Researcher: The target is a bromodomain-containing protein, with this sequence: RSFSNRLSVSSTERTGGTVTPKRQEQLRFCARLLKEMLSKKHVAYAWPFYKPVDAKALGLHDYHDIIKHPMDLSTIKKKLDNRQYRDAQEFAADVRLMFSNCYKYNPPDHDAHLFQKFRQKAWNDCLKSL

The starting binder is an antibody Fv: VH: QVQLQESGPGLVKPSETLSLTCTVSGFNDDIYADHWVRQAPGKGLEWLGVIFDMEVTEYNTPFTSRLTISVDTSKNQFSLKLSSVTAADTAVYYCARLVRFYGIHWGQGTLVTVSS VL: EIVLTQSPDFQSVTPKEKVTITCRASQSVGNGLHWYQQKPDQSPKLLIKHTKTQASGIPSRFSGSGSGTDFTLTINSLEAEDAATYYCQQRDDFPYTFGQGTKLEIK

Here is the predicted structure of the unmutated complex.
């Protein structure tokens, strides 16, 4: 169940240089969802995703060998604010990329409570409230 | 290398406020969650609370009315205040910094005795 | 909220033997269970994070296993320097909690 499937009913809108009124409405919703994910309500399990991974600071010498396309909530916010998403599907793809990177770098031992709580409580539950 | 050091008075009178500061050195710019843990003499570890980004705090249930954890990011410091102390609050107090996905760094601990 | 019960409370062991310490949670903590070693007059030292991942610099003789409610710390050839008290900690739900500790002594 992807975020984009819940927001998209039809694909008749053009994907081009300009954003249609319907896609603008969807992107404004994405902005509200992101603001919710970044709020104090979710900090206890969302905080590890707030900023790009600094592999040097964390001593993760293999991080960029394994993760080719880093993603985090601050980067998603900047892209949204700078209108770098053409529709909600591109926004959702980056959220899924962020989660996928976490699984890829930290396989079975990282099916950890914080990551699962963030996906469940910030992402999935916010989708239900729509 | 990351180092944490607790500082503050080692002796506190009953009914007063216990106040400690943890100074963090050698830490690079990343995100973290800062914790306080204590250990009464001869007893186990007791988690007191945590402060996250945006100064969101969570406290262990017995301490919700007496405990304040705060942060001064400009000094790379975080602090504990425990009000209305009694002899039961005598313990070694540890500060700790949890760094995402990496692990946890501990201070060396400081004994605080609550006595008249 | 989540009570962690370690077993045994105390164990006297011979060097080179295999030691197991268990930690049972009163409700599921997923993989959010961590193990610490504490020697007298020292701060706790992280041994195992997220159930089975060794912390940096920890000897390979220390390993962790389990999931959900039942967790085990294993020392696969006890060294004299491993005499210490061992704690489990969960960081799945607030308040974070520690087990009561397991004291290991060398015969």
């Amino acid at each position: 169940r992807s975020f984009s499937n819940r927001l998209s009913v039809s694909s008749t809108e053009r994907t081009g240089g300009t954003v249609t009124p319907k896609r603008q409405e969807q992107l404004r919703f994405c902005a509200r969802l992101l603001k919710e994910m970044l709020s104090k309500k979710h900090v206890a399990y969302a905080w590890p995703f707030y900023k790009p991974v600094d592999a040097k600071a964390l001593g993760l010498h293999d991080y960029h060998d394994i993760i080719k396309h880093p993603m985090d909530l601050s980067t998603i916010k900047k892209k949204l604010d700078n209108r770098q998403y053409r529709d909600a599907q591109e926004f959702a793809a980056d959220v899924r990329l962020m989660f996928s990177n976490c699984y890829k770098y930290n396989p079975p031992d990282h099916d950890a409570h914080l990551f699962q709580k963030f996906r469940q409580k910030a992402w999935n539950d916010c989708l239900k409230s729509l | 290398q990351v180092q944490l050091q607790e500082s503050g008075p080692g002796l506190v009178k009953p009914s007063e406020t216990l106040s400690l500061t943890c100074t963090v050195s050698g830490f690079n710019d990343d995100i973290y969650a800062d914790h306080w843990v204590r250990q009464a003499p001869g007893k186990g570890l007791e988690w007191l609370g945590v402060i996250f980004d945006m100064e969101v705090t969570e406290y262990n249930t017995p301490f919700t009315s007496r405990l304040t954890i705060s942060v001064d990011t400009s000094k790379n410091q975080f602090s504990l205040k425990l009000s209305s102390v009694t002899a039961a609050d005598t313990a070694v107090y540890y500060c700790a910094r949890l760094v995402r996905f990496y692990g946890i760094h501990w201070g060396q601990g400081t004994l605080v005795t609550v006595s008249s | 909220e989540i009570v962690l019960t370690q077993s045994p409370d105390f164990q006297s062991v011979t060097p080179k033997e295999k030691v197991t310490i268990t930690c049972r949670a009163s409700q599921s903590v997923g993989n959010g269970l961590h193990w610490y070693q504490q020697k007298p007059d020292q701060s706790p030292k992280l041994l195992i994070k997220h159930t089975k991942t060794q912390a940096s610099g920890i000897p390979s003789r220390f390993s962790g296993s389990g999931s959900g409610t039942d967790f085990t710390l294993t020392i696969n050839s006890l060294e004299a320097e491993d005499a210490a008290t061992y704690y489990c900690q969960q960081r799945d739900d607030f308040p974070y909690t520690f087990g009561q500790g397991t004291k290991l002594e060398i015969k």

Where do they meet?

Modeller: I number each chain sequentially, marking antibody residues HC for heavy chain and LC for light. Target Trp47 lies against HC Ile31, Ala33, Phe52, Leu98 and Arg100. The HC CDR2 loop also covers target Lys40, Val43, Ala44 and Tyr50, while the LC reaches target Ala44, Asp109 and Lys117. All structures and binding effects here are computed estimates, still to be confirmed by experiment.

Researcher: Is HC R100A a gain or a loss for binding?

Modeller: A large predicted loss. HC Arg100, in CDR3, rests against target Trp47, Pro48 and Val53 and hydrogen-bonds to the backbone of Pro48, Lys51 and Pro52. Alanine has neither that reach nor those donors, which may be why the mutant cannot be placed reliably.

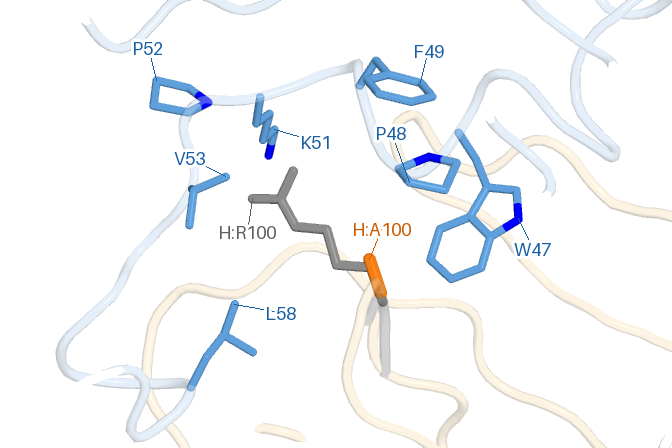
HC R100A near target Trp47, Pro48, Lys51 and Pro52, with the old side chain gray, the new one orange and target residues blue. Each close-up shows one of several predicted models, with close polar atoms joined by dashes; the discussion ignores those that don't recur across predictions.

Researcher: What does HC R100L do to binding?

Modeller: It is predicted to weaken binding sharply, leaving the bound arrangement uncertain. Leucine offers more hydrocarbon than alanine, but its side chain cannot hydrogen-bond to the target backbone. Nonpolar bulk alone seems insufficient.

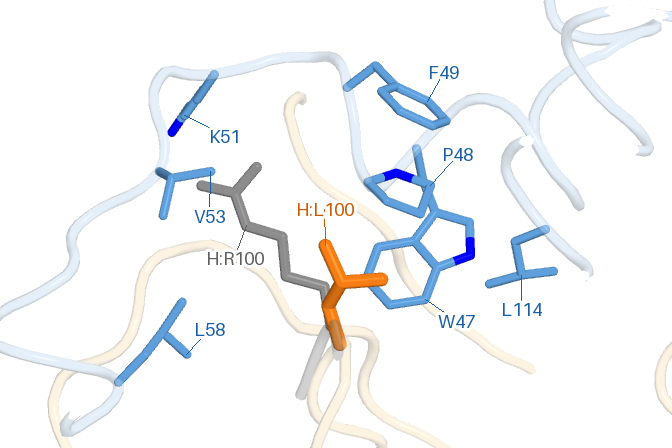
HC R100L beside target Trp47, Pro48, Val53 and Leu58.

Researcher: Does HC R100G raise, lower or preserve binding?

Modeller: It lowers predicted binding greatly, and no dependable complex emerges. Glycine removes the side chain that made arginine's contacts and may also loosen the loop.

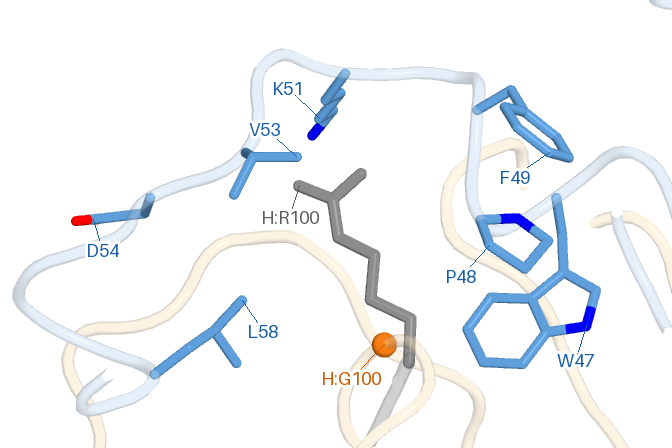
HC R100G with target Trp47, Pro48, Lys51 and Val53.

Researcher: Does the LC D92T mutant bind more tightly or more loosely than the working design?

Modeller: More loosely, by prediction. LC Asp92, in CDR3, makes a backbone hydrogen bond with target Lys117. Threonine could in principle keep that bond, so losing a negative charge near the lysine is a plausible cause, though the mutant's geometry is too uncertain to tell.

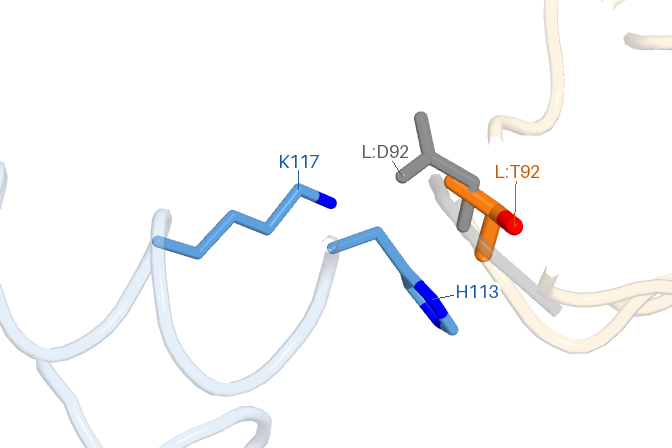
LC D92T beside target His113 and Lys117.

Researcher: Does LC K52A strengthen binding?

Modeller: No, modelled binding stays about the same. LC Lys52, in CDR2, forms a salt bridge with target Asp109, whereas alanine makes no consistent contact. Perhaps the bridge only just repays the cost of drawing its charges out of water. The starting sequence remains the working design.

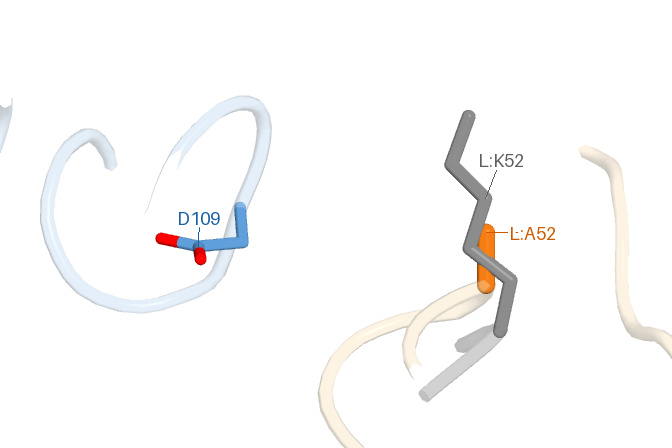
LC K52A near target Asp109.

Researcher: Is HC D30R a gain or a loss?

Modeller: Seemingly a heavy loss in computed binding. HC Asp30, in CDR1, touches target Leu58, and the mutant has no trustworthy placement to compare. That contact alone explains little, but a long, positive side chain might be repelled by nearby target Lys51.

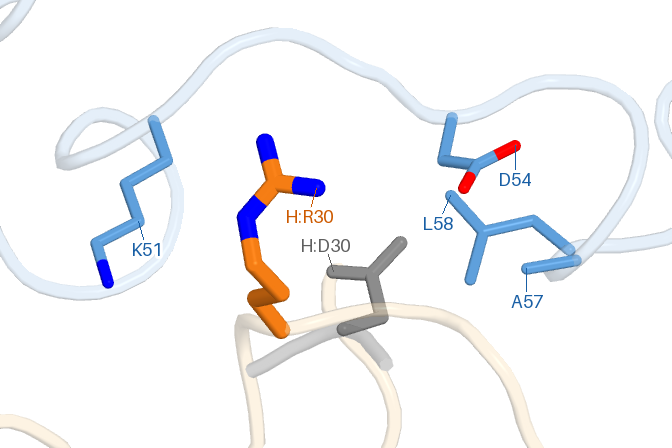
HC D30R with target Lys51, Asp54, Ala57 and Leu58.

Researcher: What does HC F52Y do to binding?

Modeller: It strengthens predicted binding and enters the working design. In HC CDR2, tyrosine covers target Val43, Ala44 and Trp47 just as phenylalanine does, while HC Asp30 loses contact with target Leu58. The aromatic ring is retained and gains a hydroxyl, but the contacts do not reveal why that helps.

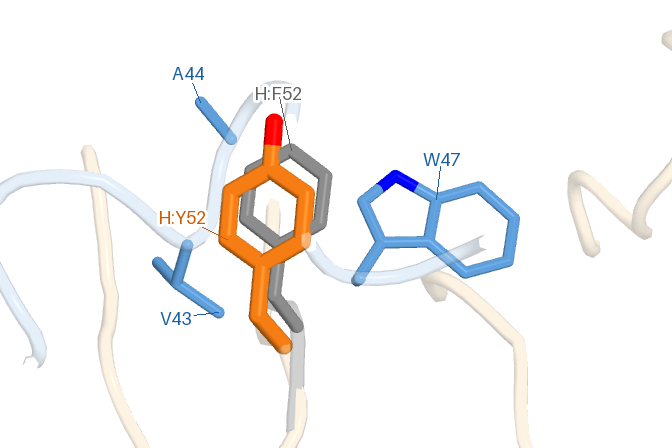
HC F52Y beside target Val43, Ala44 and Trp47.

Researcher: Does HC Y52H raise, lower or preserve binding?

Modeller: It lowers it steeply in the prediction, with no reliable bound structure. Histidine is smaller and more polar than tyrosine or phenylalanine, so it probably suits the hydrophobic patch of target Val43, Ala44 and Trp47 poorly. Tyrosine stays.

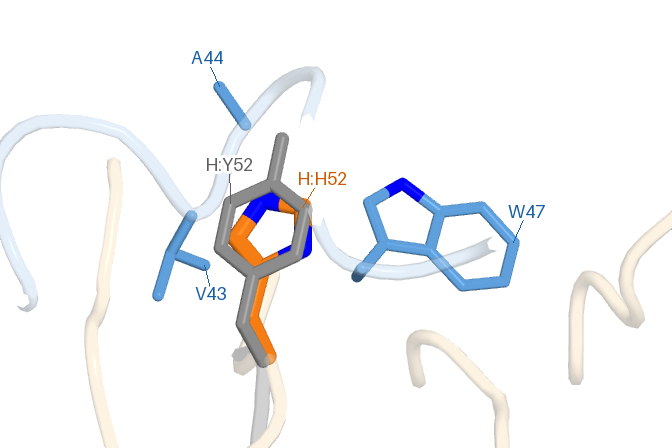
HC Y52H with target Val43, Ala44 and Trp47.

Researcher: Does HC M54L bind more tightly or more loosely than the working design?

Modeller: Neither; it is expected to bind about as well. HC Met54, in CDR2, spans target Lys40, Val43 and Tyr50, while the shorter, branched leucine keeps only Lys40. Elsewhere, HC Asp30 picks up target Lys51, and LC Asp92 loses a hydrogen bond to target His113. Methionine's extra contacts appear dispensable or compensated, but leucine is not adopted.

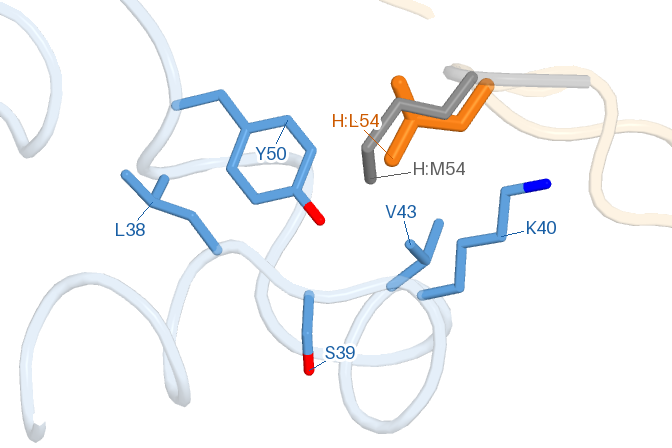
HC M54L near target Lys40, Val43 and Tyr50.

Researcher: Does HC D53P strengthen binding?

Modeller: Yes, computed binding strengthens, and the mutation is carried forward. HC Asp53, in CDR2, contacts only target Tyr50, whereas proline also meets Val43 and Trp47. A nonpolar ring plausibly suits that surface better than a carboxylate, and it may steady the loop too.

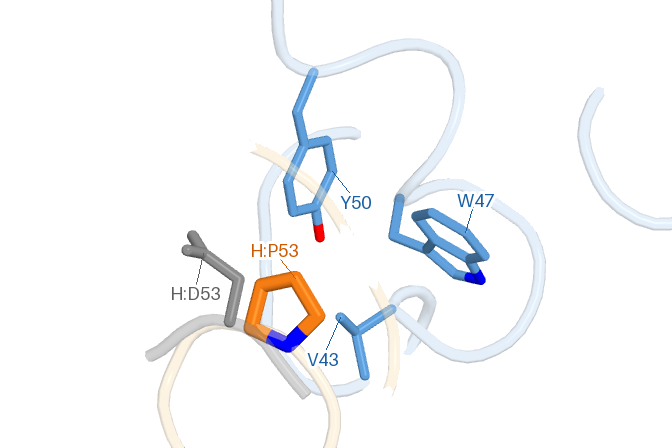
HC D53P beside target Val43, Trp47 and Tyr50.

Researcher: On that background, is HC R100Y a gain or a loss?

Modeller: A large loss, as modelled. HC Arg100 now lies against target Trp47, Pro48 and Leu58, still hydrogen-bonding to the backbone of Pro48, Lys51 and Pro52. Tyrosine contacts target Trp47, Pro48 and Leu114 but makes none of those bonds, and HC Tyr102 shifts from target Leu114 to Leu58. Aromatic packing apparently cannot replace arginine's polar interactions.

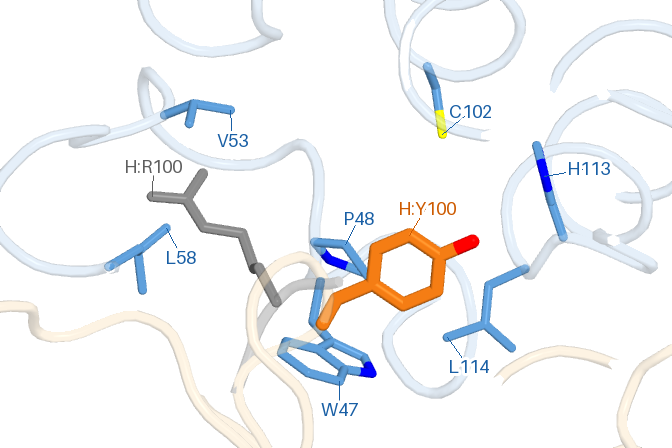
HC R100Y among target Trp47, Pro48, Leu58 and Leu114.

Researcher: What does LC G32D do to binding?

Modeller: Nothing notable; predicted binding holds steady. LC Gly32, in CDR1, only grazes target His113, and aspartate finds no lasting partner. The added charge seems to contribute little, and the working design keeps glycine.

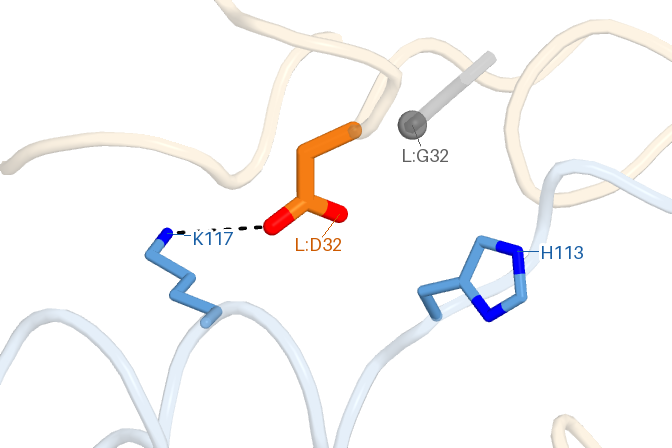
LC G32D near target His113 and Lys117.

Researcher: Does HC D30F raise, lower or preserve binding?

Modeller: It lowers computed binding. Phenylalanine settles against target Lys51, which HC Asp30 only brushes, but HC Phe101 loses target Tyr105 and HC Tyr102 loses target Leu114. Those CDR3 losses may outweigh the new contact. Both phenylalanine and arginine also remove a negative charge near target Lys51, a possible shared cause.

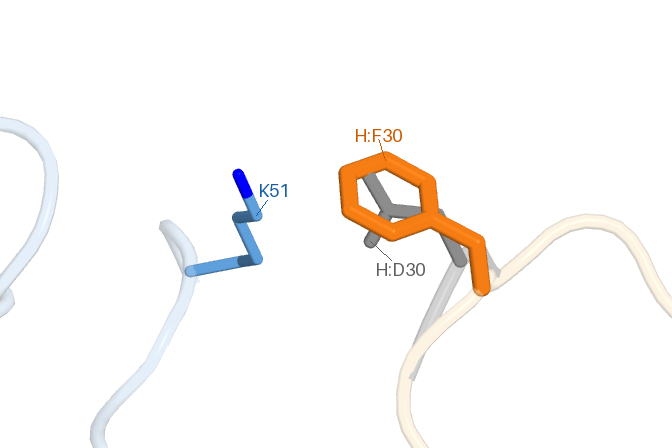
HC D30F beside target Lys51.

Researcher: With HC F52Y+D53P in place, does HC R100G bind more tightly or more loosely than the working design?

Modeller: Far more loosely, the prediction says. Glycine merely skims target Trp47, Pro48 and Leu114, and arginine's hydrogen bonds are gone. HC Phe101 gives up target Val53, Leu58 and Leu60 for Pro48, while HC Phe27 and Val99 meet target Leu58. This suggests that arginine also helps position its neighbour, and that the improved CDR2 cannot cover for its absence.

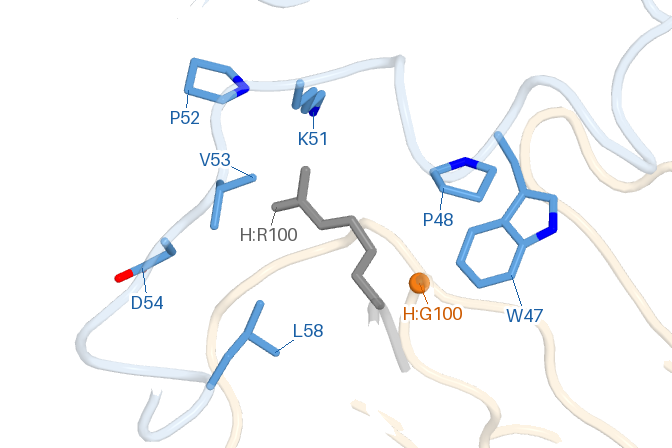
HC R100G with target Trp47, Pro48, Lys51, Pro52 and Leu58.

Researcher: Which design comes out best overall?

Modeller: HC F52Y+D53P, which is predicted to bind far better than the start and has a confidently modelled interface. Its sequence is: VH: QVQLQESGPGLVKPSETLSLTCTVSGFNDDIYADHWVRQAPGKGLEWLGVIYPMEVTEYNTPFTSRLTISVDTSKNQFSLKLSSVTAADTAVYYCARLVRFYGIHWGQGTLVTVSS VL: EIVLTQSPDFQSVTPKEKVTITCRASQSVGNGLHWYQQKPDQSPKLLIKHTKTQASGIPSRFSGSGSGTDFTLTINSLEAEDAATYYCQQRDDFPYTFGQGTKLEIK

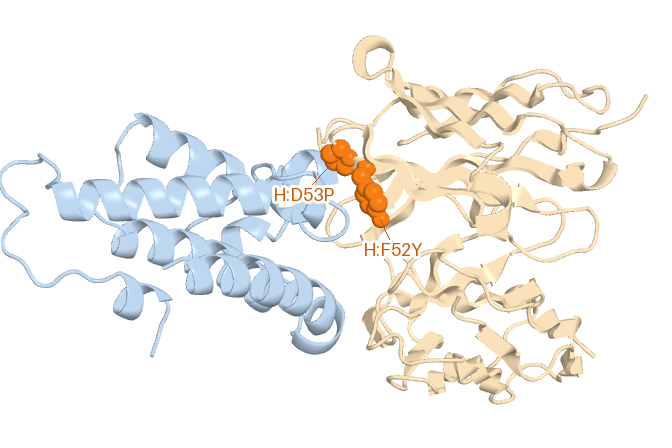
The final complex, with the target pale blue, the binder pale orange and the side chains changed by HC F52Y+D53P as orange spheres.

Researcher: What does this target want from a binder?

Modeller: The predictions favor arginine at HC position 100, lying along target Trp47 and Pro48 and donating hydrogen bonds to the target backbone. They also favor largely nonpolar cover over target Val43, Ala44, Trp47 and Tyr50, with tyrosine at HC 52 and proline at HC 53. Aspartate is preferred to the alternatives tried at HC 30 and LC 92, and in the final complex LC Asp92 forms a salt bridge with target Lys117 and a hydrogen bond with His113. HC Phe101 contacts target Val53, Leu58, Leu60, Tyr63, Tyr105 and Asn106, although no mutant tests its contribution directly.

Leucine at HC 54, alanine at LC 52 and aspartate at LC 32 are tolerated without predicted benefit. The predictions argue against histidine at HC 52, arginine or phenylalanine at HC 30, threonine at LC 92, and trading HC Arg100 for a small, aliphatic or aromatic side chain.